The starting design was a helical minibinder of 77 residues, modelled against a methyltransferase from Gammaproteobacteria.

Target sequence: MTSERNQQTVYQIVKKIPPGCVATYGQVADLSNAPGRARWIGYLLRQSPPEEKLPWHRVVNAKGRISFPEGSEKHAMQRRLLEEEGVVFTRGVIDLKQFQWTFSLPDWLFAPPPE

Starting design: QESPEMIFLRNVLRIDPETLYREVQELVAADGNAAYARLGRAIRRFMAVDPDSPEADAILREIMALRRRIREEHRRR

Predicted structure:
Amino acid sequence: MTSERNQQTVYQIVKKIPPGCVATYGQVADLSNAPGRARWIGYLLRQSPPEEKLPWHRVVNAKGRISFPEGSEKHAMQRRLLEEEGVVFTRGVIDLKQFQWTFSLPDWLFAPPPE
Amino acid sequence: QESPEMIFLRNVLRIDPETLYREVQELVAADGNAAYARLGRAIRRFMAVDPDSPEADAILREIMALRRRIREEHRRR
Repeated sequence: MTSERNQQTVYQIVKKIPPGCVATYGQVADLSNAPGRARWIGYLLRQSPPEEKLPWHRVVNAKGRISFPEGSEKHAMQRRLLEEEGVVFTRGVIDLKQFQWTFSLPDWLFAPPPE
Repeated sequence: QESPEMIFLRNVLRIDPETLYREVQELVAADGNAAYARLGRAIRRFMAVDPDSPEADAILREIMALRRRIREEHRRR
């Protein structure tokens, strides 16, 4: 299985995560036809080219935490981007019951086409 | 090769098709659009087949066509 074939699918799935929502790495893997490959999703997002303008900040771990080390520049940047979209952290944890992206069939039916 | 949109739809339906079916039934109750009823029947048929089969492929293409029809009808309103 080639990673390039799965990479573009991962990018397209991550681009579907709405602002103000988050997805877990495992959720993205499941939706991208790569079940069990959550660590691989993290790798792909970290190496994505800047011109993709990928909303990588909307992907968090299964505990609702940012995966970058606390105190790092990337951790602070991801937290700021999520807070700007209305996501709330409590003791460094996002309440996934509230903020995790759930597929909505009405939203999908009328979503604008990708560019 | 299967497009990213088709991969997404297949996997959404594989994960929790009953929730999607319930959402369609809510649309049918609220609007009564015949295309929503057809969409619900397509989801039910997908649930009855191997999600990686040629039959599932055909159902997914039908769902994509229904989406286009629903969007066109919505635009005319």

The binder's first helix lay across the target's Ile13, Lys16, Leu31 and Phe103. Its second helix met target Phe103, Leu105 and Pro106, while the third and fourth faced the hydrophobic stretch from Trp108 to Phe110. All structures and binding effects described here were computed, and none was measured. Each design was compared with the current lead, initially the starting sequence.

The first design changed leucine 27 to glutamate and isoleucine 63 to proline. Its complex was predicted to be far weaker, and had no reliable pose. Binder Leu27 had rested on target Pro106, and Ile63 on target Trp108. A charge on a nonpolar surface or a proline within the fourth helix could each have been responsible.

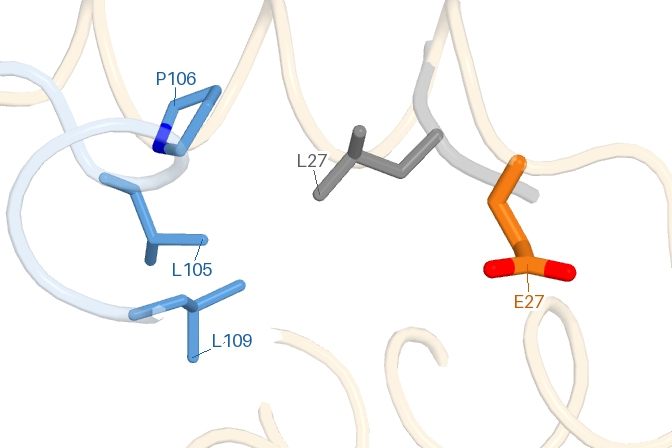
Leucine 27 to glutamate, overlaid on the earlier pose near target Leu105, Pro106 and Leu109, with the old side chain gray, the new one orange and target residues blue. Here and below, any dashes link polar atoms that lie close in one sampled model; the text counts only contacts that most of the models share.

With leucine 27 to methionine and leucine 39 to tyrosine, predicted affinity fell sharply, and the binder could not be placed with confidence. The leucines had contacted target Pro106 and Leu109, respectively. Flexible methionine or bulky tyrosine may have fitted poorly, but their effects could not be separated.

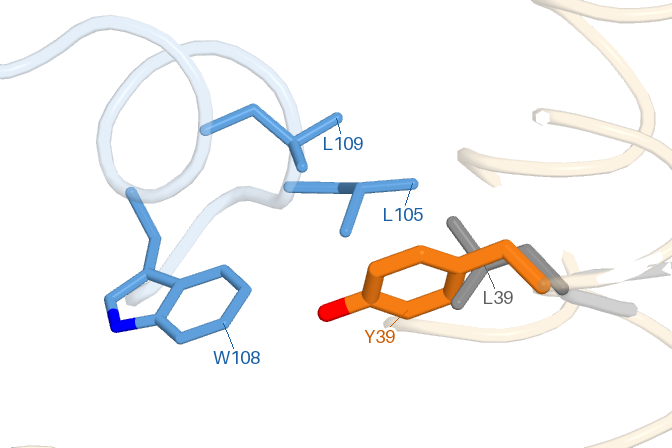
Leucine 39 to tyrosine beside target Leu105, Trp108 and Leu109.

For leucine 39 to isoleucine, the computed result was a large loss. The new side chain only grazed target Leu109, which leucine had packed against, and binder Arg71 lost its hydrogen bond to the backbone of target Phe110. Isoleucine branches closer to the main chain, so shape may have mattered here as well as hydrophobicity.

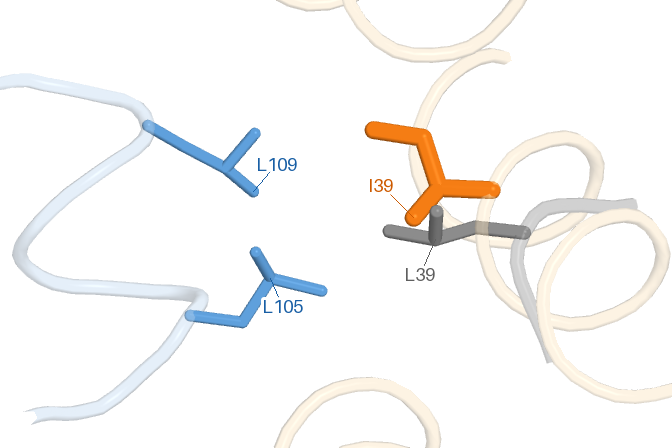
Leucine 39 to isoleucine beside target Leu105 and Leu109.

In the design combining leucine 20 to glutamate with isoleucine 63 to leucine, modelled recognition of the target was much poorer, with no dependable pose. Binder Leu20 had lain against target Phe103 and Leu105, an unfavorable setting for a carboxylate. The altered branching at position 63, beside target Trp108, may also have contributed.

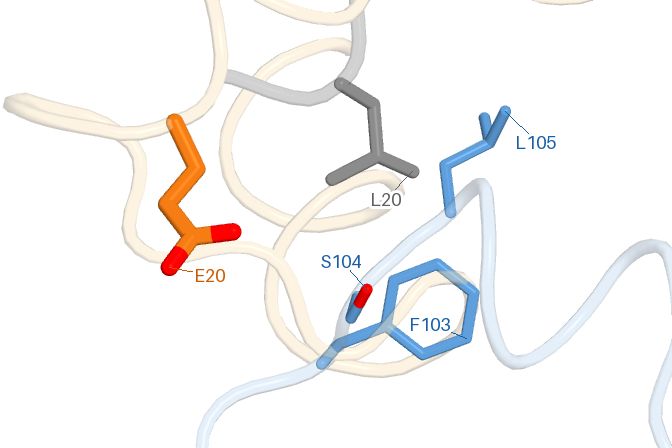
Leucine 20 to glutamate, overlaid on the earlier pose near target Phe103, Ser104 and Leu105.

Changing tyrosine 36 to phenylalanine and isoleucine 70 to arginine gave a complex predicted to bind far less tightly, in an uncertain orientation. Binder Tyr36 had only skimmed target Leu109 and Phe110, whereas Ile70 had packed against Phe110. Putting a charge into that contact was a plausible cause, though loss of the tyrosine hydroxyl could not be excluded.

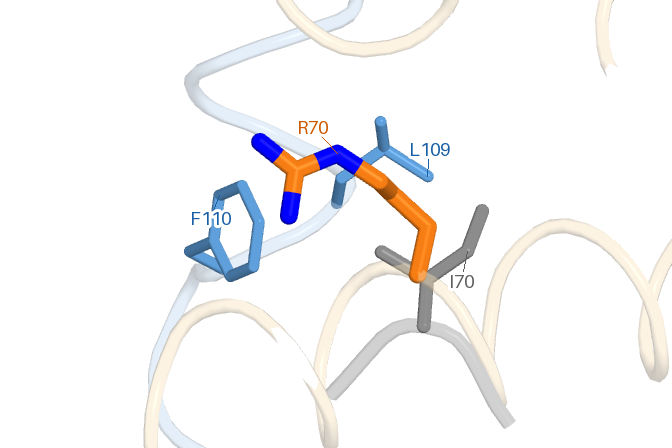
Isoleucine 70 to arginine, overlaid on the earlier pose near target Leu109 and Phe110.

With alanine 48 to glutamate, predicted affinity rose, and this design became the current lead. Neither side chain, in the third helix, made lasting contact with the target. Elsewhere, binder Phe8 gained a contact with target Trp108, while binder Leu20, Glu23 and Leu39 lost packing against target Leu105, Pro106 and Leu109, respectively. These shifts did not clearly explain the gain.

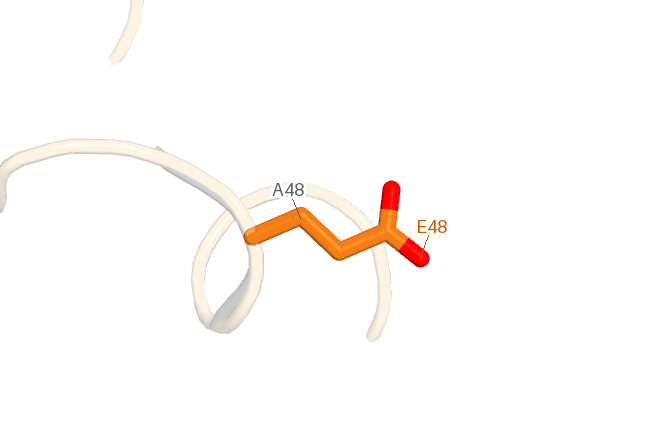
Alanine 48 to glutamate, with no target residue near enough to be drawn.

For arginine 14 to leucine, the prediction was a loss of binding. The arginine had brushed target Asn33, and leucine had no stable contact. A polar side chain may suit this exposed edge better, although so faint a contact explained little.

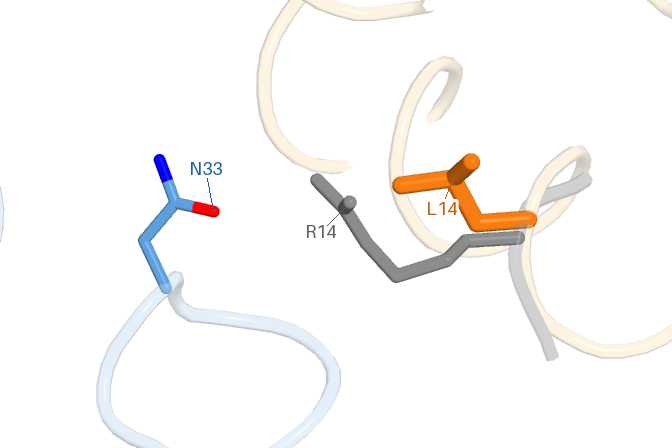
Arginine 14 to leucine near target Asn33.

When phenylalanine 8 to leucine was paired with arginine 14 to methionine, predicted recognition was poorer. Binder Leu8 kept contact with target Ile13, Lys16, Leu31 and Phe103 but no longer reached Trp101 or Trp108, and binder Met14 lost the light touch on target Asn33. The packing lost with Glu48 returned without compensating. The smaller side chain probably filled its pocket less well, but replacing Arg14 alone had already been unfavorable.

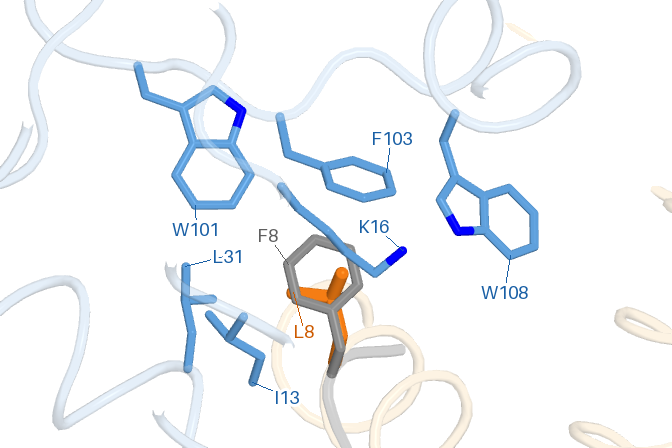
Phenylalanine 8 to leucine among target Ile13, Lys16, Leu31, Trp101, Phe103 and Trp108.

The complex carrying asparagine 11 to lysine was computed to be far weaker than that of the current lead, and no convincing pose emerged. Binder Asn11 had packed against target Leu31 and hydrogen-bonded to both its backbone and target Asn33. A long, charged lysine probably could not reproduce the close geometry of the short amide.

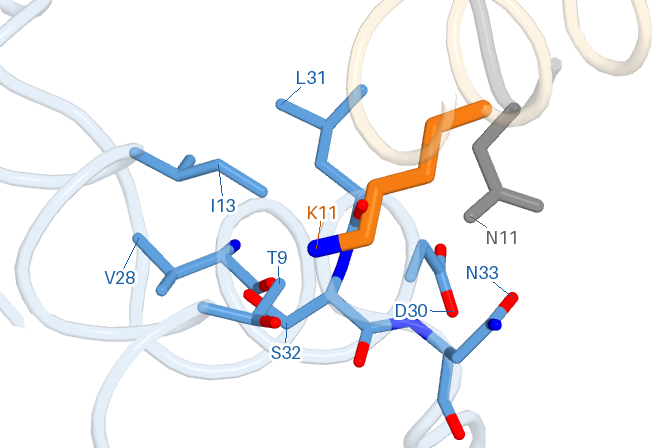
Asparagine 11 to lysine, overlaid on the earlier pose near target Leu31, Ser32 and Asn33.

With glutamate 23 to aspartate, predicted affinity went up, and the replacement joined Glu48 in the current lead. Aspartate preserved the hydrogen bond to the backbone of target Leu105 and the packing against that residue, and added contact with target Pro106. Binder Leu39 regained target Leu109, while binder Arg71 lost packing on target Phe110. The shorter acid may have let the second helix sit more snugly.

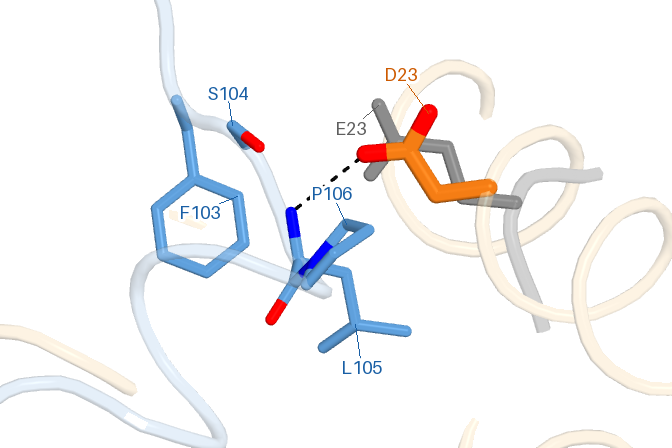
Glutamate 23 to aspartate beside target Phe103, Ser104, Leu105 and Pro106.

For isoleucine 7 to methionine, the computed outcome was a loss. Methionine retained target Thr9 and Asn33 but gave up Ser32, and binder Pro4 lost contact with target Thr9. A compact, branched side chain appeared to suit this surface better than a long, flexible one.

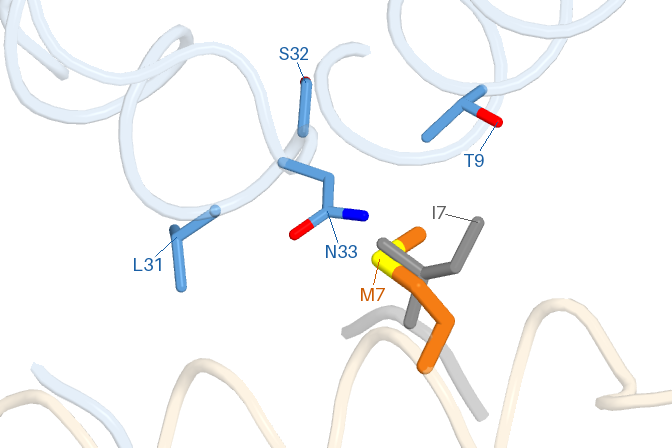
Isoleucine 7 to methionine beside target Thr9, Leu31, Ser32 and Asn33.

In the design carrying leucine 20 to valine, modelled recognition was much poorer, and the binder's position was unresolved. Leucine had packed against target Phe103. Valine is shorter and less favorable in a helix, but without a reliable pose the cause remained unclear.

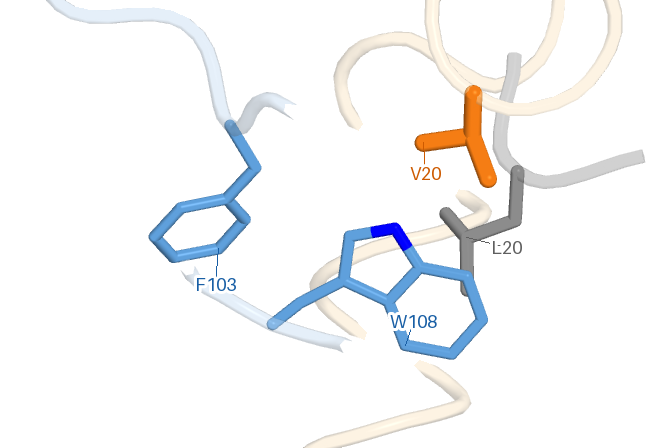
Leucine 20 to valine near target Phe103 and Trp108.

Changing glutamate 5 to tyrosine produced a complex predicted to bind much less tightly, with no trustworthy pose. Binder Glu5 had formed a salt bridge with target Lys16 and a hydrogen bond with target Trp108. Neutral, bulky tyrosine could not supply the charge pairing, which probably helped anchor the first helix.

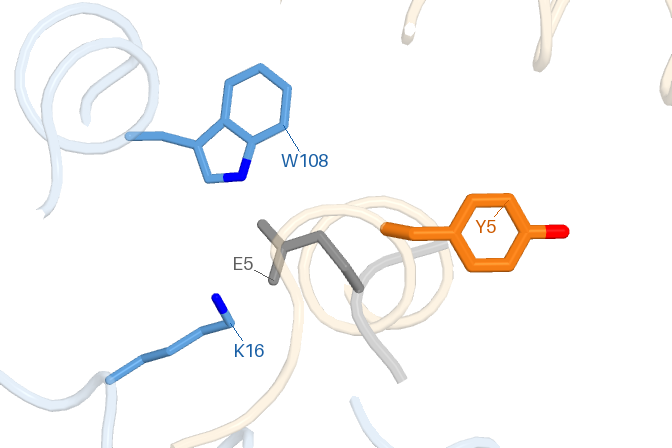
Glutamate 5 to tyrosine, overlaid on the earlier pose near target Lys16 and Trp108.

With methionine 6 to glutamate and leucine 20 to valine together, predicted affinity dropped steeply and the pose was uncertain. Binder Met6 had made no persistent target contact, while Leu20 had met target Phe103. The result resembled that of Val20 alone and revealed little about position 6.

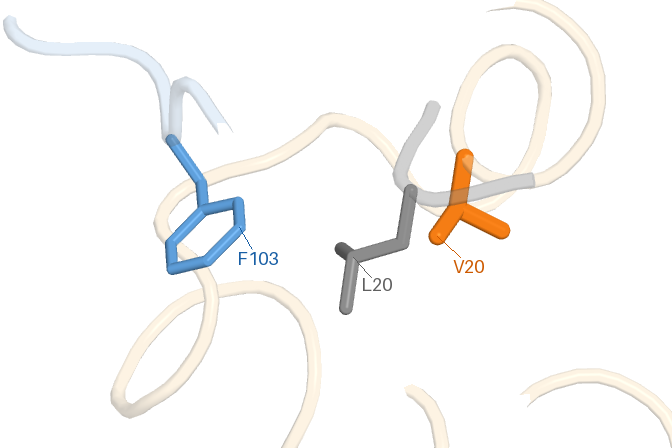
Leucine 20 to valine, overlaid on the earlier pose near target Phe103.

For arginine 67 to alanine, the binding prediction was a loss. Alanine still touched target Trp108 but lacked the arginine's hydrogen bond to that residue's backbone and its packing on target Leu109. Binder Arg71 picked up a bond to the Trp108 backbone and dropped its bond to target Ala111, and binder Ile63 lost contact with Trp108. Arginine seemed to contribute through both its aliphatic stem and its polar tip.

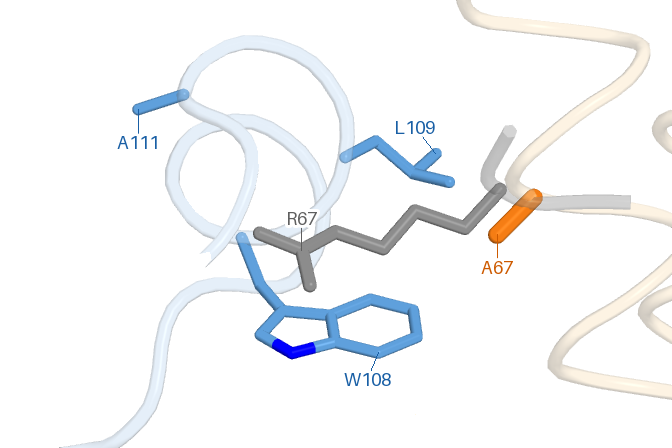
Arginine 67 to alanine beside target Trp108, Leu109 and Ala111.

In the design pairing leucine 20 to valine with alanine 35 to aspartate, predicted recognition was better, and both replacements entered the current lead. Binder Val20 packed against target Phe103 as leucine had, while position 35, in the third helix, made no sustained target contact before or after. Because Val20 alone had fared badly, Asp35 appeared to make the difference in this background. The contacts did not show how, and Asp35 was not examined with Leu20.

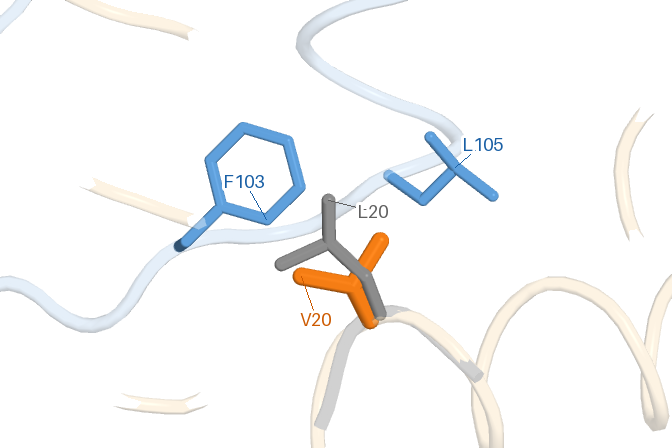
Leucine 20 to valine beside target Phe103 and Leu105.

The complex with phenylalanine 8 to histidine was predicted to bind less tightly. Histidine retained target Ile13, Lys16, Leu31, Trp101 and Phe103 but lost Trp108, and binder Leu27 lost contact with target Pro106. The smaller, more polar ring was presumably a poorer match for this largely hydrophobic pocket.

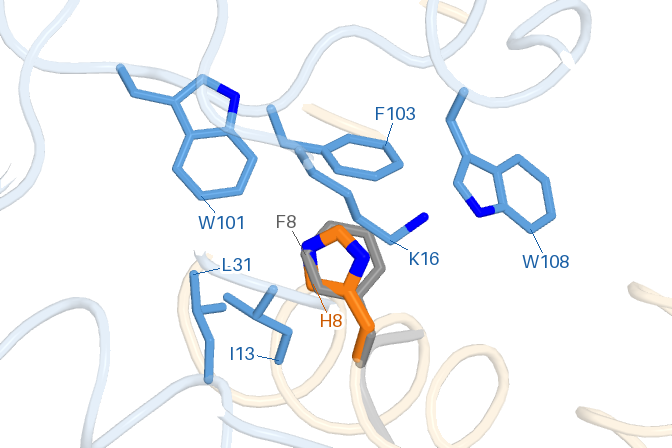
Phenylalanine 8 to histidine among target Ile13, Lys16, Leu31, Trp101, Phe103 and Trp108.

With isoleucine 7 to valine, predicted affinity stayed about the same, and the current lead was retained. Valine kept the contacts with target Thr9, Ser32 and Asn33. Taken with the methionine result, this suggested that branching near the backbone mattered more than isoleucine's extra carbon.

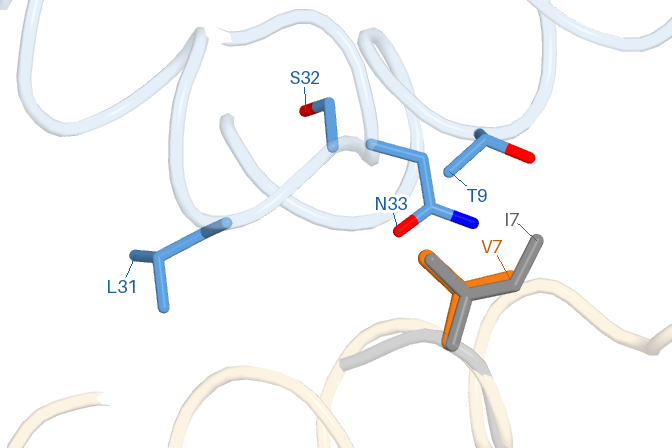
Isoleucine 7 to valine beside target Thr9, Leu31, Ser32 and Asn33.

For proline 4 to alanine, computed binding was essentially unchanged, and the replacement was not carried forward. Alanine met target Thr9 and Gln12 as proline had, so the ring appeared dispensable at this end of the first helix.

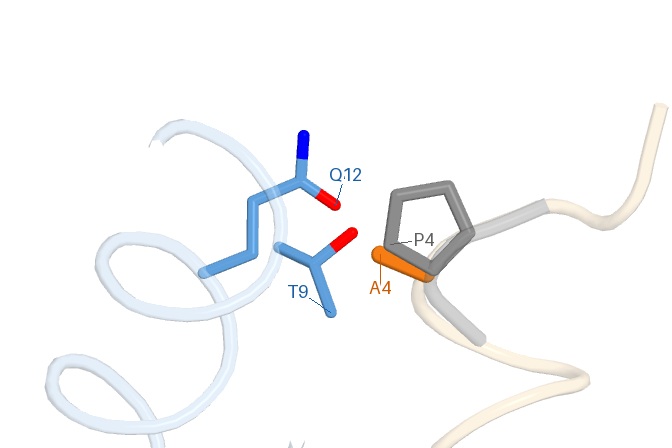
Proline 4 to alanine beside target Thr9 and Gln12.

The best design overall carried alanine 48 to glutamate, glutamate 23 to aspartate, leucine 20 to valine and alanine 35 to aspartate. It was predicted to bind far better than the starting design, with a confidently modelled interface.

Final design: QESPEMIFLRNVLRIDPETVYRDVQELVAADGNADYARLGRAIRRFMEVDPDSPEADAILREIMALRRRIREEHRRR

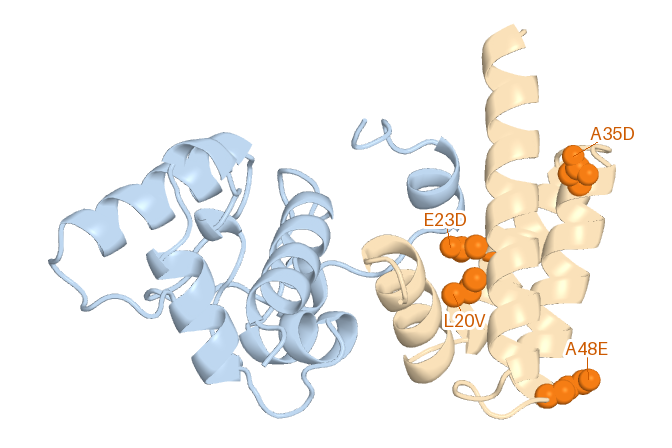
The whole final complex, with the target pale blue, the binder pale orange and side chains that differ from the start as orange spheres.

For this target, the predictions favored a first helix with a large, nonpolar aromatic at binder position 8, flanked by glutamate at 5 for target Lys16 and asparagine at 11 for target Leu31 and Asn33. Position 7 suited isoleucine or valine, position 4 accepted proline or alanine, and position 14 was best left as arginine. Further along the binder, they favored a short acid at 23 for the backbone of target Leu105, leucine at 39 for target Leu109, and arginine at 67 for target Trp108 and Leu109. Hydrophobic residues at binder positions 20, 27, 63 and 70 covered the target from Phe103 to Phe110, although the evidence at the latter three came only from paired replacements. Acids at 35 and 48, away from the interface, were favored for reasons the contacts left open.

The predictions argued against shrinking Phe8 or Arg67, exchanging Glu5 or Asn11 for bulkier residues, and using methionine at 7 or isoleucine at 39. They also disfavored Val20 without Asp35 and, less certainly, a proline within the fourth helix or charges at the hydrophobic positions 20, 27 and 70.